# Fitting a minibinder to a pyridoxamine 5'-phosphate oxidase domain protein

The surface covered by this binder consisted of two helical stretches, the loops following them and a short piece of strand, with hydrophobic side chains lying among charged ones. It belongs to a pyridoxamine 5'-phosphate oxidase N-terminal domain-containing protein from Candidatus Gottesmanbacteria. All structures and outcomes here were predicted by computation, and none was measured.

Target: MNTKNKNIIKDILQATPLLSMASITKDGKSWICTAFYAYDDKLKLYFLTPPTTQHSKNLEKNASVAISVFDTHQNPDDKKRGLQIFGACHKAAGNEIEKGLRIYGKRFVDFGKKILSPEDIEKSKMHSRFYVVVPQKIKIFDELVFGEEIWVTVVI

Starting binder, 66 residues: QFLDFDSKNSKNADDFTLEDVKDFFDSGGTRDELYKEIKDAHKDGKISEEDQKYLFLLVFFYLNNQ

Structure prediction before any mutation:
């Protein structure tokens, strides 16, 4: 992937901290959820969700996901900007948890605010765990850069 | 001691892991000692506010993923 396209992707990811993720149910049907996320230099996405949710159970059977990242305040006549990301999602393990903590905590200043005291750590419980999206393909929509109604596809 | 940068041959908090937290507790360290050490290191200017947050989150996740 060239540096220009990677920088455009990062600019969009930085500007828009919510993702919508499509997953596949055990019956082969679509499912959708939303989450706040952080990203790393390899464009992996890290988000928190409980393992007991339907979308987490979907991922246990089928890791294939599609993700949309875009600014919801765009108007139809504006030069549009957004990402469609295709890849796999898995529950974080090993050093992925530490990486998730570092980048997610850095991105969201208020994340973990209630657990930063000794008293709150003992009383607090967290049902969410990190999940990691490994991108395989990214479609970039950036009309200011690529022209009107043009999607640029990047393979990871 | 949890924050032993010399022993880890380390220059920042990023090199401390969930395994380091586990090793501290396994060696008989207490939660209060660990929390105080992180807080004092920040107070003394040895780690940044961001490093302190990371280390507190690391301890929290260890305790919740037992």
């Amino acid at each position: 992937m060239n540096t220009k396209n990677k920088n455009i992707i990062k600019d969009i990811l930085q500007a828009t901290p919510l993702l919508s993720m499509a997953s596949i149910t055990k019956d082969g049907k679509s499912w959708i959820c939303t989450a706040f996320y952080a990203y790393d230099d390899k464009l992996k996405l890290y988000f928190l969700t409980p393992p007991t949710t339907q979308h987490s159970k979907n991922l246990e059977k089928n890791a294939s996901v599609a993700i949309s990242v875009f600014d919801t305040h765009q108007n139809p006549d504006d030069k549009k900007r957004g990402l469609q990301i295709f890849g796999a999602c898995h529950k974080a393990a090993g050093n992925e948890i530490e990486k998730g903590l570092r980048i997610y905590g850095k991105r969201f200043v208020d994340f973990g605010k209630k657990i930063l005291s000794p008293e709150d750590i003992e009383k607090s419980k967290m049902h969410s765990r990190f999940y990691v999206v490994v991108p395989q393909k990214i479609k970039i929509f950036d009309e200011l850069v690529f022209g009107e109604e043009i999607w640029v596809t990047v393979v990871i | 001691q949890f924050l032993d940068f010399d022993s880890k041959n380390s220059k920042n908090a990023d090199d401390f892991t969930l395994e380091d937290v586990k090793d501290f507790f396994d060696s008989g360290g207490t939660r209060d000692e660990l929390y105080k050490e992180i807080k004092d290191a920040h107070k003394d200017g040895k780690i940044s506010e961001e490093d302190q947050k990371y280390l507190f989150l690391l301890v929290f996740f260890y305790l919740n993923n037992q």

Each mutant was built on the best binder so far, called the template, and compared with it. Mutations always refer to the binder.

## The centre of helix 3

After F61Y, the binder was predicted to hold the target more tightly than the starting design, and this mutant became the template. Phe61, on the binder's third helix, had rested against target Leu48, Leu101, Met126 and Phe130. Tyrosine gave up Leu48, added target Ile97 and Arg129, and hydrogen-bonded to the Phe130 backbone. It probably suited the site because its hydroxyl found a partner while its ring preserved the hydrophobic packing.

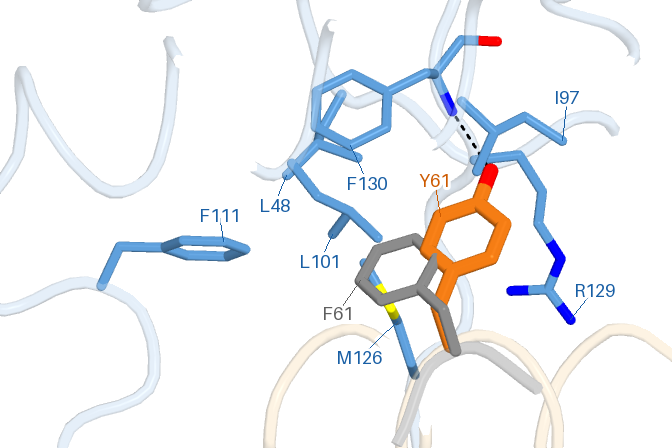
F61Y, with the old side chain in gray, the new one in orange, and target residues including Ile97, Leu101, Met126 and Phe130 in blue. These views use one predicted model apiece and draw its polar contacts as dashes; the text goes by what most predictions agree on, which may be fewer bonds.

The L57Y/L58V mutant was expected to leave the binder far less able to bind. Binder Leu57 had sat against target Phe111 and Ile115, while Leu58 only grazed target Glu98 and Leu101. The mutant could not be placed reliably on the target, so there were no new contacts to inspect. Tyrosine may have been too bulky, or the β-branched valine may have weakened the helix.

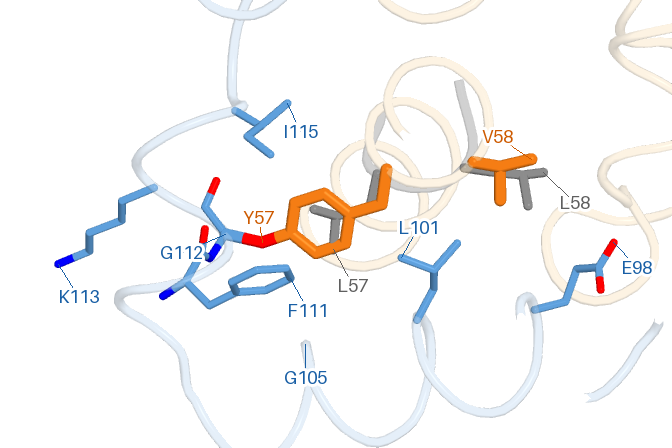
L57Y and L58V near target Glu98, Leu101, Phe111 and Ile115.

Predicted binding under L57F with N65W was severely impaired, again without a trustworthy model of the complex. Binder Asn65 had lain against target Arg129 and hydrogen-bonded to it. Another loss with a ring at position 57 suggested limited room beside target Phe111 and Ile115, although the tryptophan could equally have been responsible.

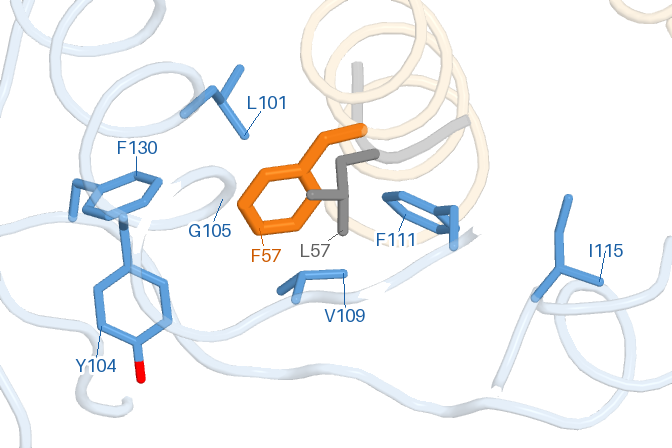
L57F among target Leu101, Tyr104, Phe111 and Ile115.

What F16K with Y61A did to modelled binding was reduce it sharply. Phe16, in a binder loop, had made no consistent target contact, and the mutant had no dependable bound arrangement. Removing the ring and hydroxyl of Tyr61 was the obvious suspect, but Lys16 might also have disturbed the binder's own fold.

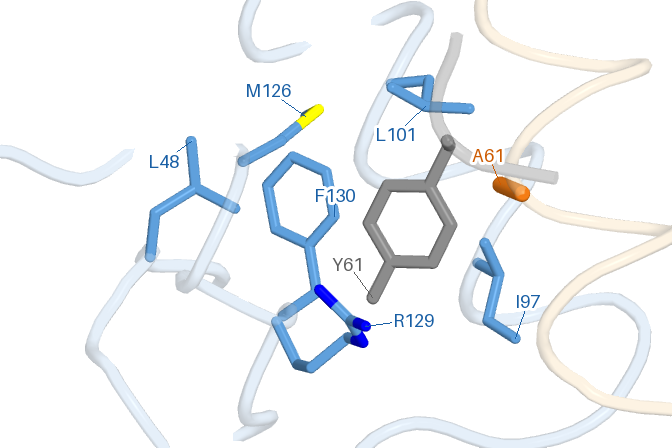
Y61A facing target Ile97, Leu101, Met126, Arg129 and Phe130.

## Helix 3 and its neighbour, helix 2

The Y54F/N64S change seemed to help in the prediction, and both mutations were carried forward. Binder Phe54 retained the tyrosine's packing against target Leu101 and Arg102 and added Glu98. Ser64 reproduced the asparagine's contacts, including hydrogen bonds with target Met126 and Arg129. A less polar ring and a compact polar residue apparently fitted well, but these modest differences did not reveal which mattered.

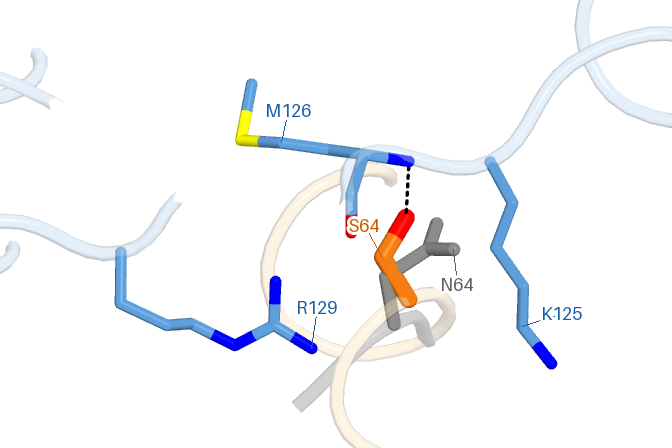
N64S beside target Lys125, Met126 and Arg129.

The predicted effect of R31L with F60K was stronger binding, and this pair joined the template too. On helix 2, Arg31 had formed a salt bridge with target Glu122; leucine lost the bridge but lay across Pro118, Ile121 and Glu122. Lys60 kept part of the phenylalanine's packing, against target Ile121, Ser124 and Met126, and added hydrogen bonds to the Asp120 and Ser124 backbone.

Lysine can do both jobs because its long hydrocarbon stem ends in an amine suited to carbonyl oxygens. Binder Tyr35 also gained hydrogen bonds to the backbone of target Leu116 and Ser117, so the benefit may have been spread across this patch.

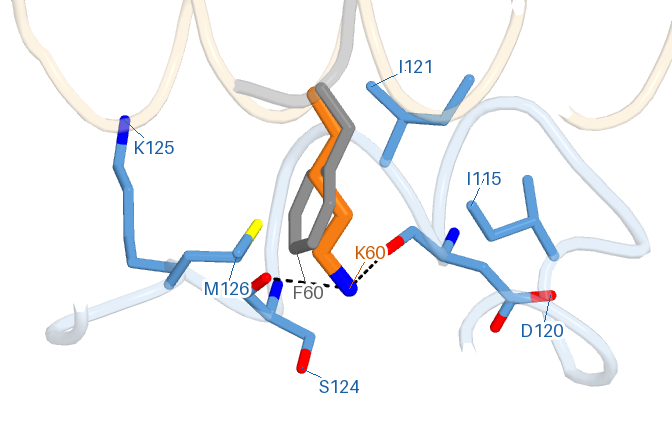
F60K with target Asp120, Ile121, Ser124 and Met126.

After Y61V with L63E, the binder was predicted to hold on far more loosely than the template. Val61 reached only target Ile97 and Met126, losing Leu101, Arg129 and Phe130, hydrogen bond included. Binder Leu63 had made a backbone hydrogen bond with target Lys125, whereas glutamate merely brushed Ile121. As with alanine, an underfilled site at position 61 was plausible, though the accompanying mutation prevented a clean assignment.

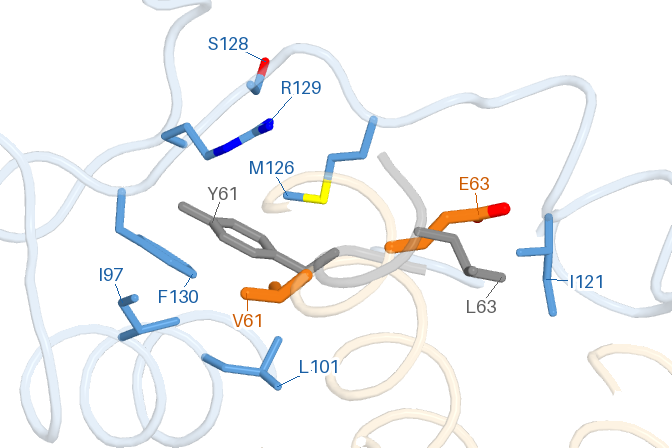
Y61V and L63E with target Ile97, Leu101, Ile121, Met126 and Phe130.

The E50Y/L58F mutant was expected to be much less able to bind. Tyr50 kept the glutamate's contact with target Lys106 and added a hydrogen bond to the Arg102 backbone. Phe58 leaned on target Glu98 and Leu101, as Leu58 did in this template. These contacts did not explain the loss.

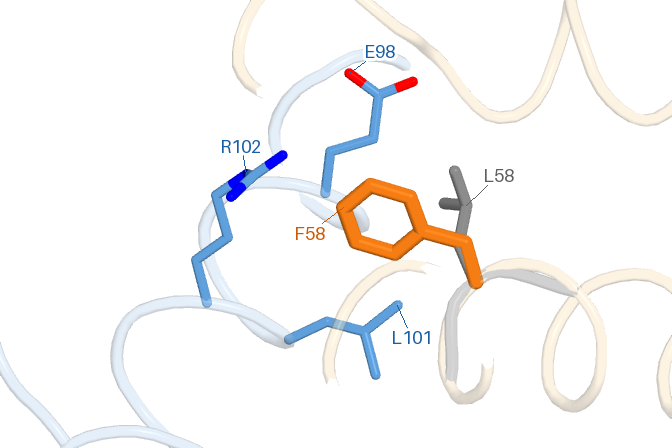
L58F next to target Glu98, Leu101 and Arg102.

Computed binding under L31Y with K60Y was preserved, and the template stayed unchanged. Tyr31 kept target Pro118 and Ile121 but exchanged its Glu122 contact for a hydrogen bond to the Leu116 backbone. Tyr60 packed more broadly than lysine and bonded to the backbone of target Ser124 and Met126. Losses elsewhere, including binder Leu57's contact with target Ile115, may have offset those gains.

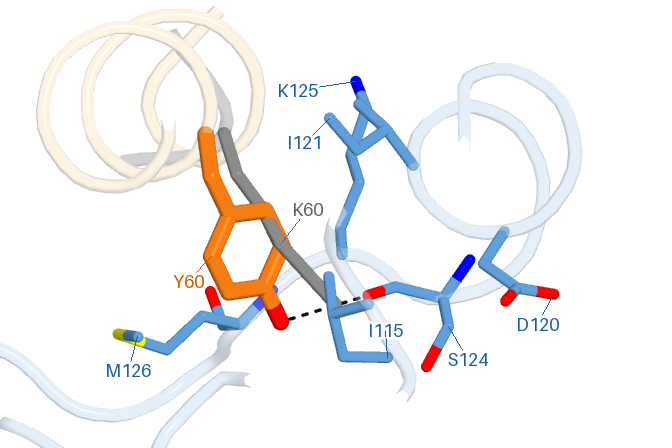
K60Y among target Ile115, Asp120, Ile121, Ser124 and Met126.

## Along the flanks of helix 3

What L63V did to predicted binding was essentially nothing, so leucine stayed. The backbone hydrogen bond with target Lys125 disappeared, while binder Val63 and Val59 settled against target Ile121. Either that bond was worth little or the new packing compensated for it.

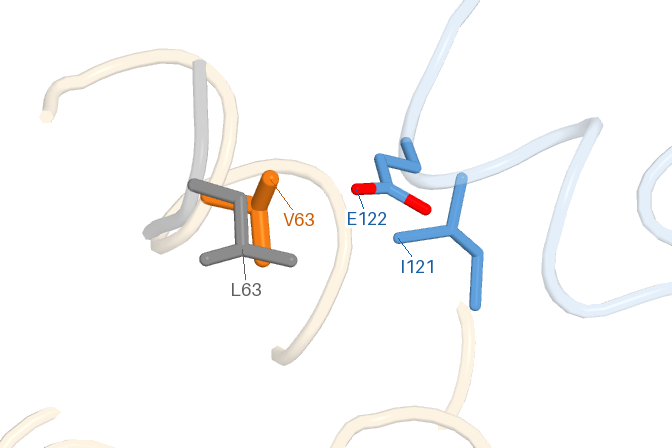
L63V near target Ile121 and Glu122.

The S64M change seemed to hurt modelled binding. Binder Ser64 had nestled against target Lys125 and Met126, with hydrogen bonds to Met126 and Arg129. Methionine only skimmed this stretch, and binder Lys60 lost its bond to target Asp120. A longer side chain without a hydroxyl probably could not sit so close to the target's backbone.

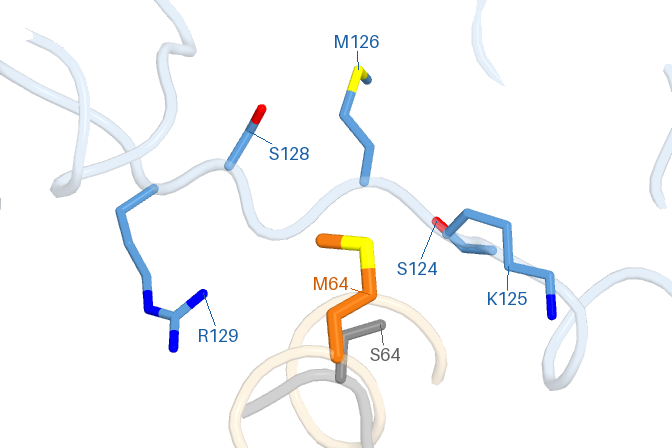
S64M alongside target Ser124, Lys125, Met126, Ser128 and Arg129.

The expected effect of K53N with L58E was much weaker binding, and no reliable complex emerged. Binder Lys53 had hydrogen-bonded to the backbone of target Gly105, Val109 and Phe111, which asparagine may have been too short to reach. Glu58 would also have put a negative charge beside target Glu98 and the hydrophobic Leu101.

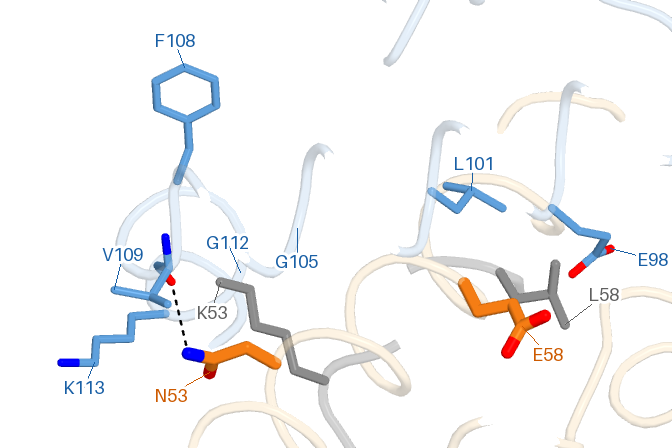
K53N and L58E with target Glu98, Leu101, Gly105 and Val109.

After V59M, the binder was predicted to hold on about as tightly as the template, which was retained. Valine had scarcely reached target Ile121, and methionine packed against it, while binder Tyr35 lost its packing against target Leu116. The extra reach brought no apparent net benefit.

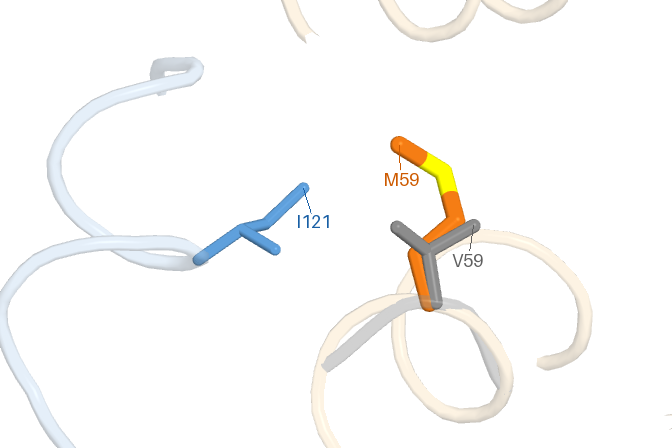
V59M beside target Ile121.

The F56K/L58F mutant was predicted to leave the binder far less able to bind. Lys56 kept the phenylalanine's contact with target Ile115 and added a hydrogen bond to its backbone. Phe58 extended its packing to target Arg102, whose salt bridge with binder Asp51 disappeared. With L58F present in both this loss and an earlier one, crowding at position 58 became a reasonable suspicion, though it was never tested alone.

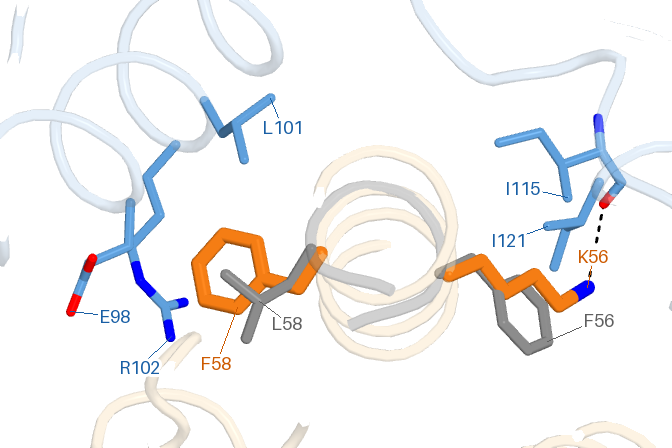
F56K and L58F with target Glu98, Leu101, Arg102 and Ile115.

## Helix 2 and the start of helix 3

Modelled binding under L31H was impaired. Histidine still met target Pro118 and Ile121 but lost leucine's contact with Glu122. The hydrogen bonds from binder Tyr35 to target Ser117 and from binder Lys60 to target Asp120 also went. The polar ring may have fitted this largely nonpolar spot less well and unsettled its neighbours.

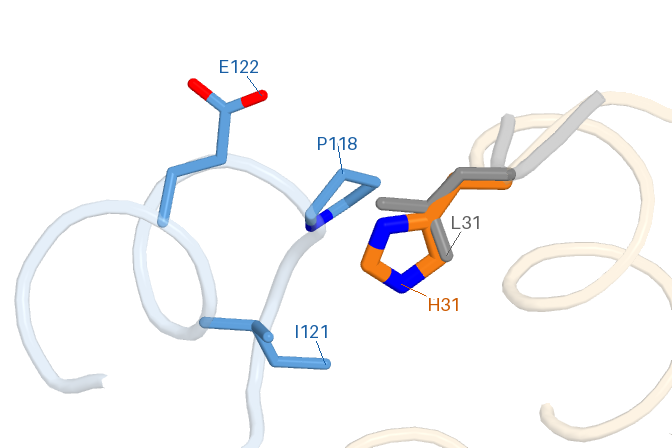
L31H against target Pro118, Ile121 and Glu122.

What E50I did to computed binding was next to nothing, and it was not kept. Glutamate had touched target Lys106, whereas isoleucine made no lasting contact, suggesting that this position contributed little.

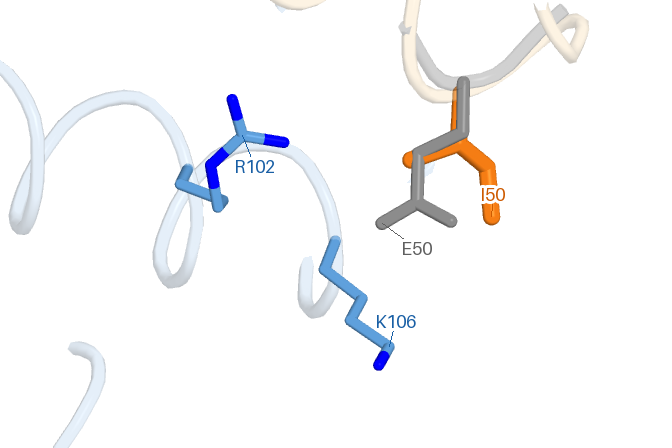
E50I near target Arg102 and Lys106.

The K53Q/F54Y change seemed to hurt in the prediction. Gln53 lost lysine's hydrogen bonds to the target backbone and only grazed target Gly112 and Lys113. Tyr54 touched the same residues as phenylalanine. The contacts therefore pointed to position 53, although F54Y also reversed half of an earlier favourable pair.

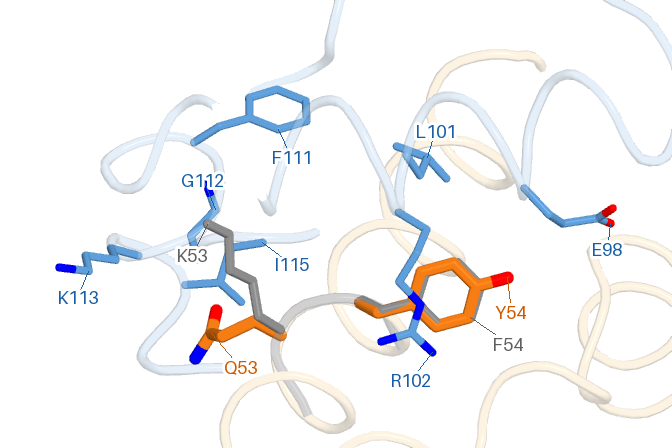
K53Q and F54Y with target Glu98, Leu101, Arg102, Phe111 and Gly112.

## The interface as a whole

The best design carried R31L, Y54F, F60K, F61Y and N64S, and was predicted to bind far better than the start, in a confidently modelled complex.

Final binder: QFLDFDSKNSKNADDFTLEDVKDFFDSGGTLDELYKEIKDAHKDGKISEEDQKFLFLLVKYYLSNQ

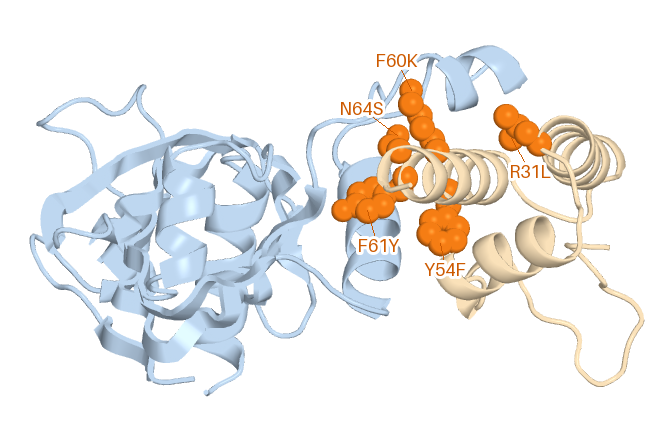
The final complex, with the target in pale blue, the binder in pale orange and the side chains that differ from the start as orange spheres.

The predictions favoured hydrophobic packing combined with hydrogen bonds to the target's backbone. The clearest case was binder Tyr61, whose ring lay among target Ile97, Leu101, Met126 and Phe130 while it bonded to the Phe130 backbone. Binder Phe54, Phe56, Leu57 and Leu58 continued the nonpolar face, and Leu31 and Tyr35 covered target Pro118 and Ile121.

Around that face, the models preferred side chains able to donate hydrogen bonds: a long lysine at binder position 53, lysine at 60 (or tyrosine, when paired with Tyr31), and a small serine at 64. Positions 50, 59 and 63 each tolerated a hydrophobic replacement without gaining from it.

Single mutations argued against histidine at 31 and methionine at 64. On the less certain evidence of paired mutations, the predictions also favoured avoiding small residues at 61, aromatic rings at 57, shorter side chains at 53, and valine, phenylalanine or glutamate in place of Leu58.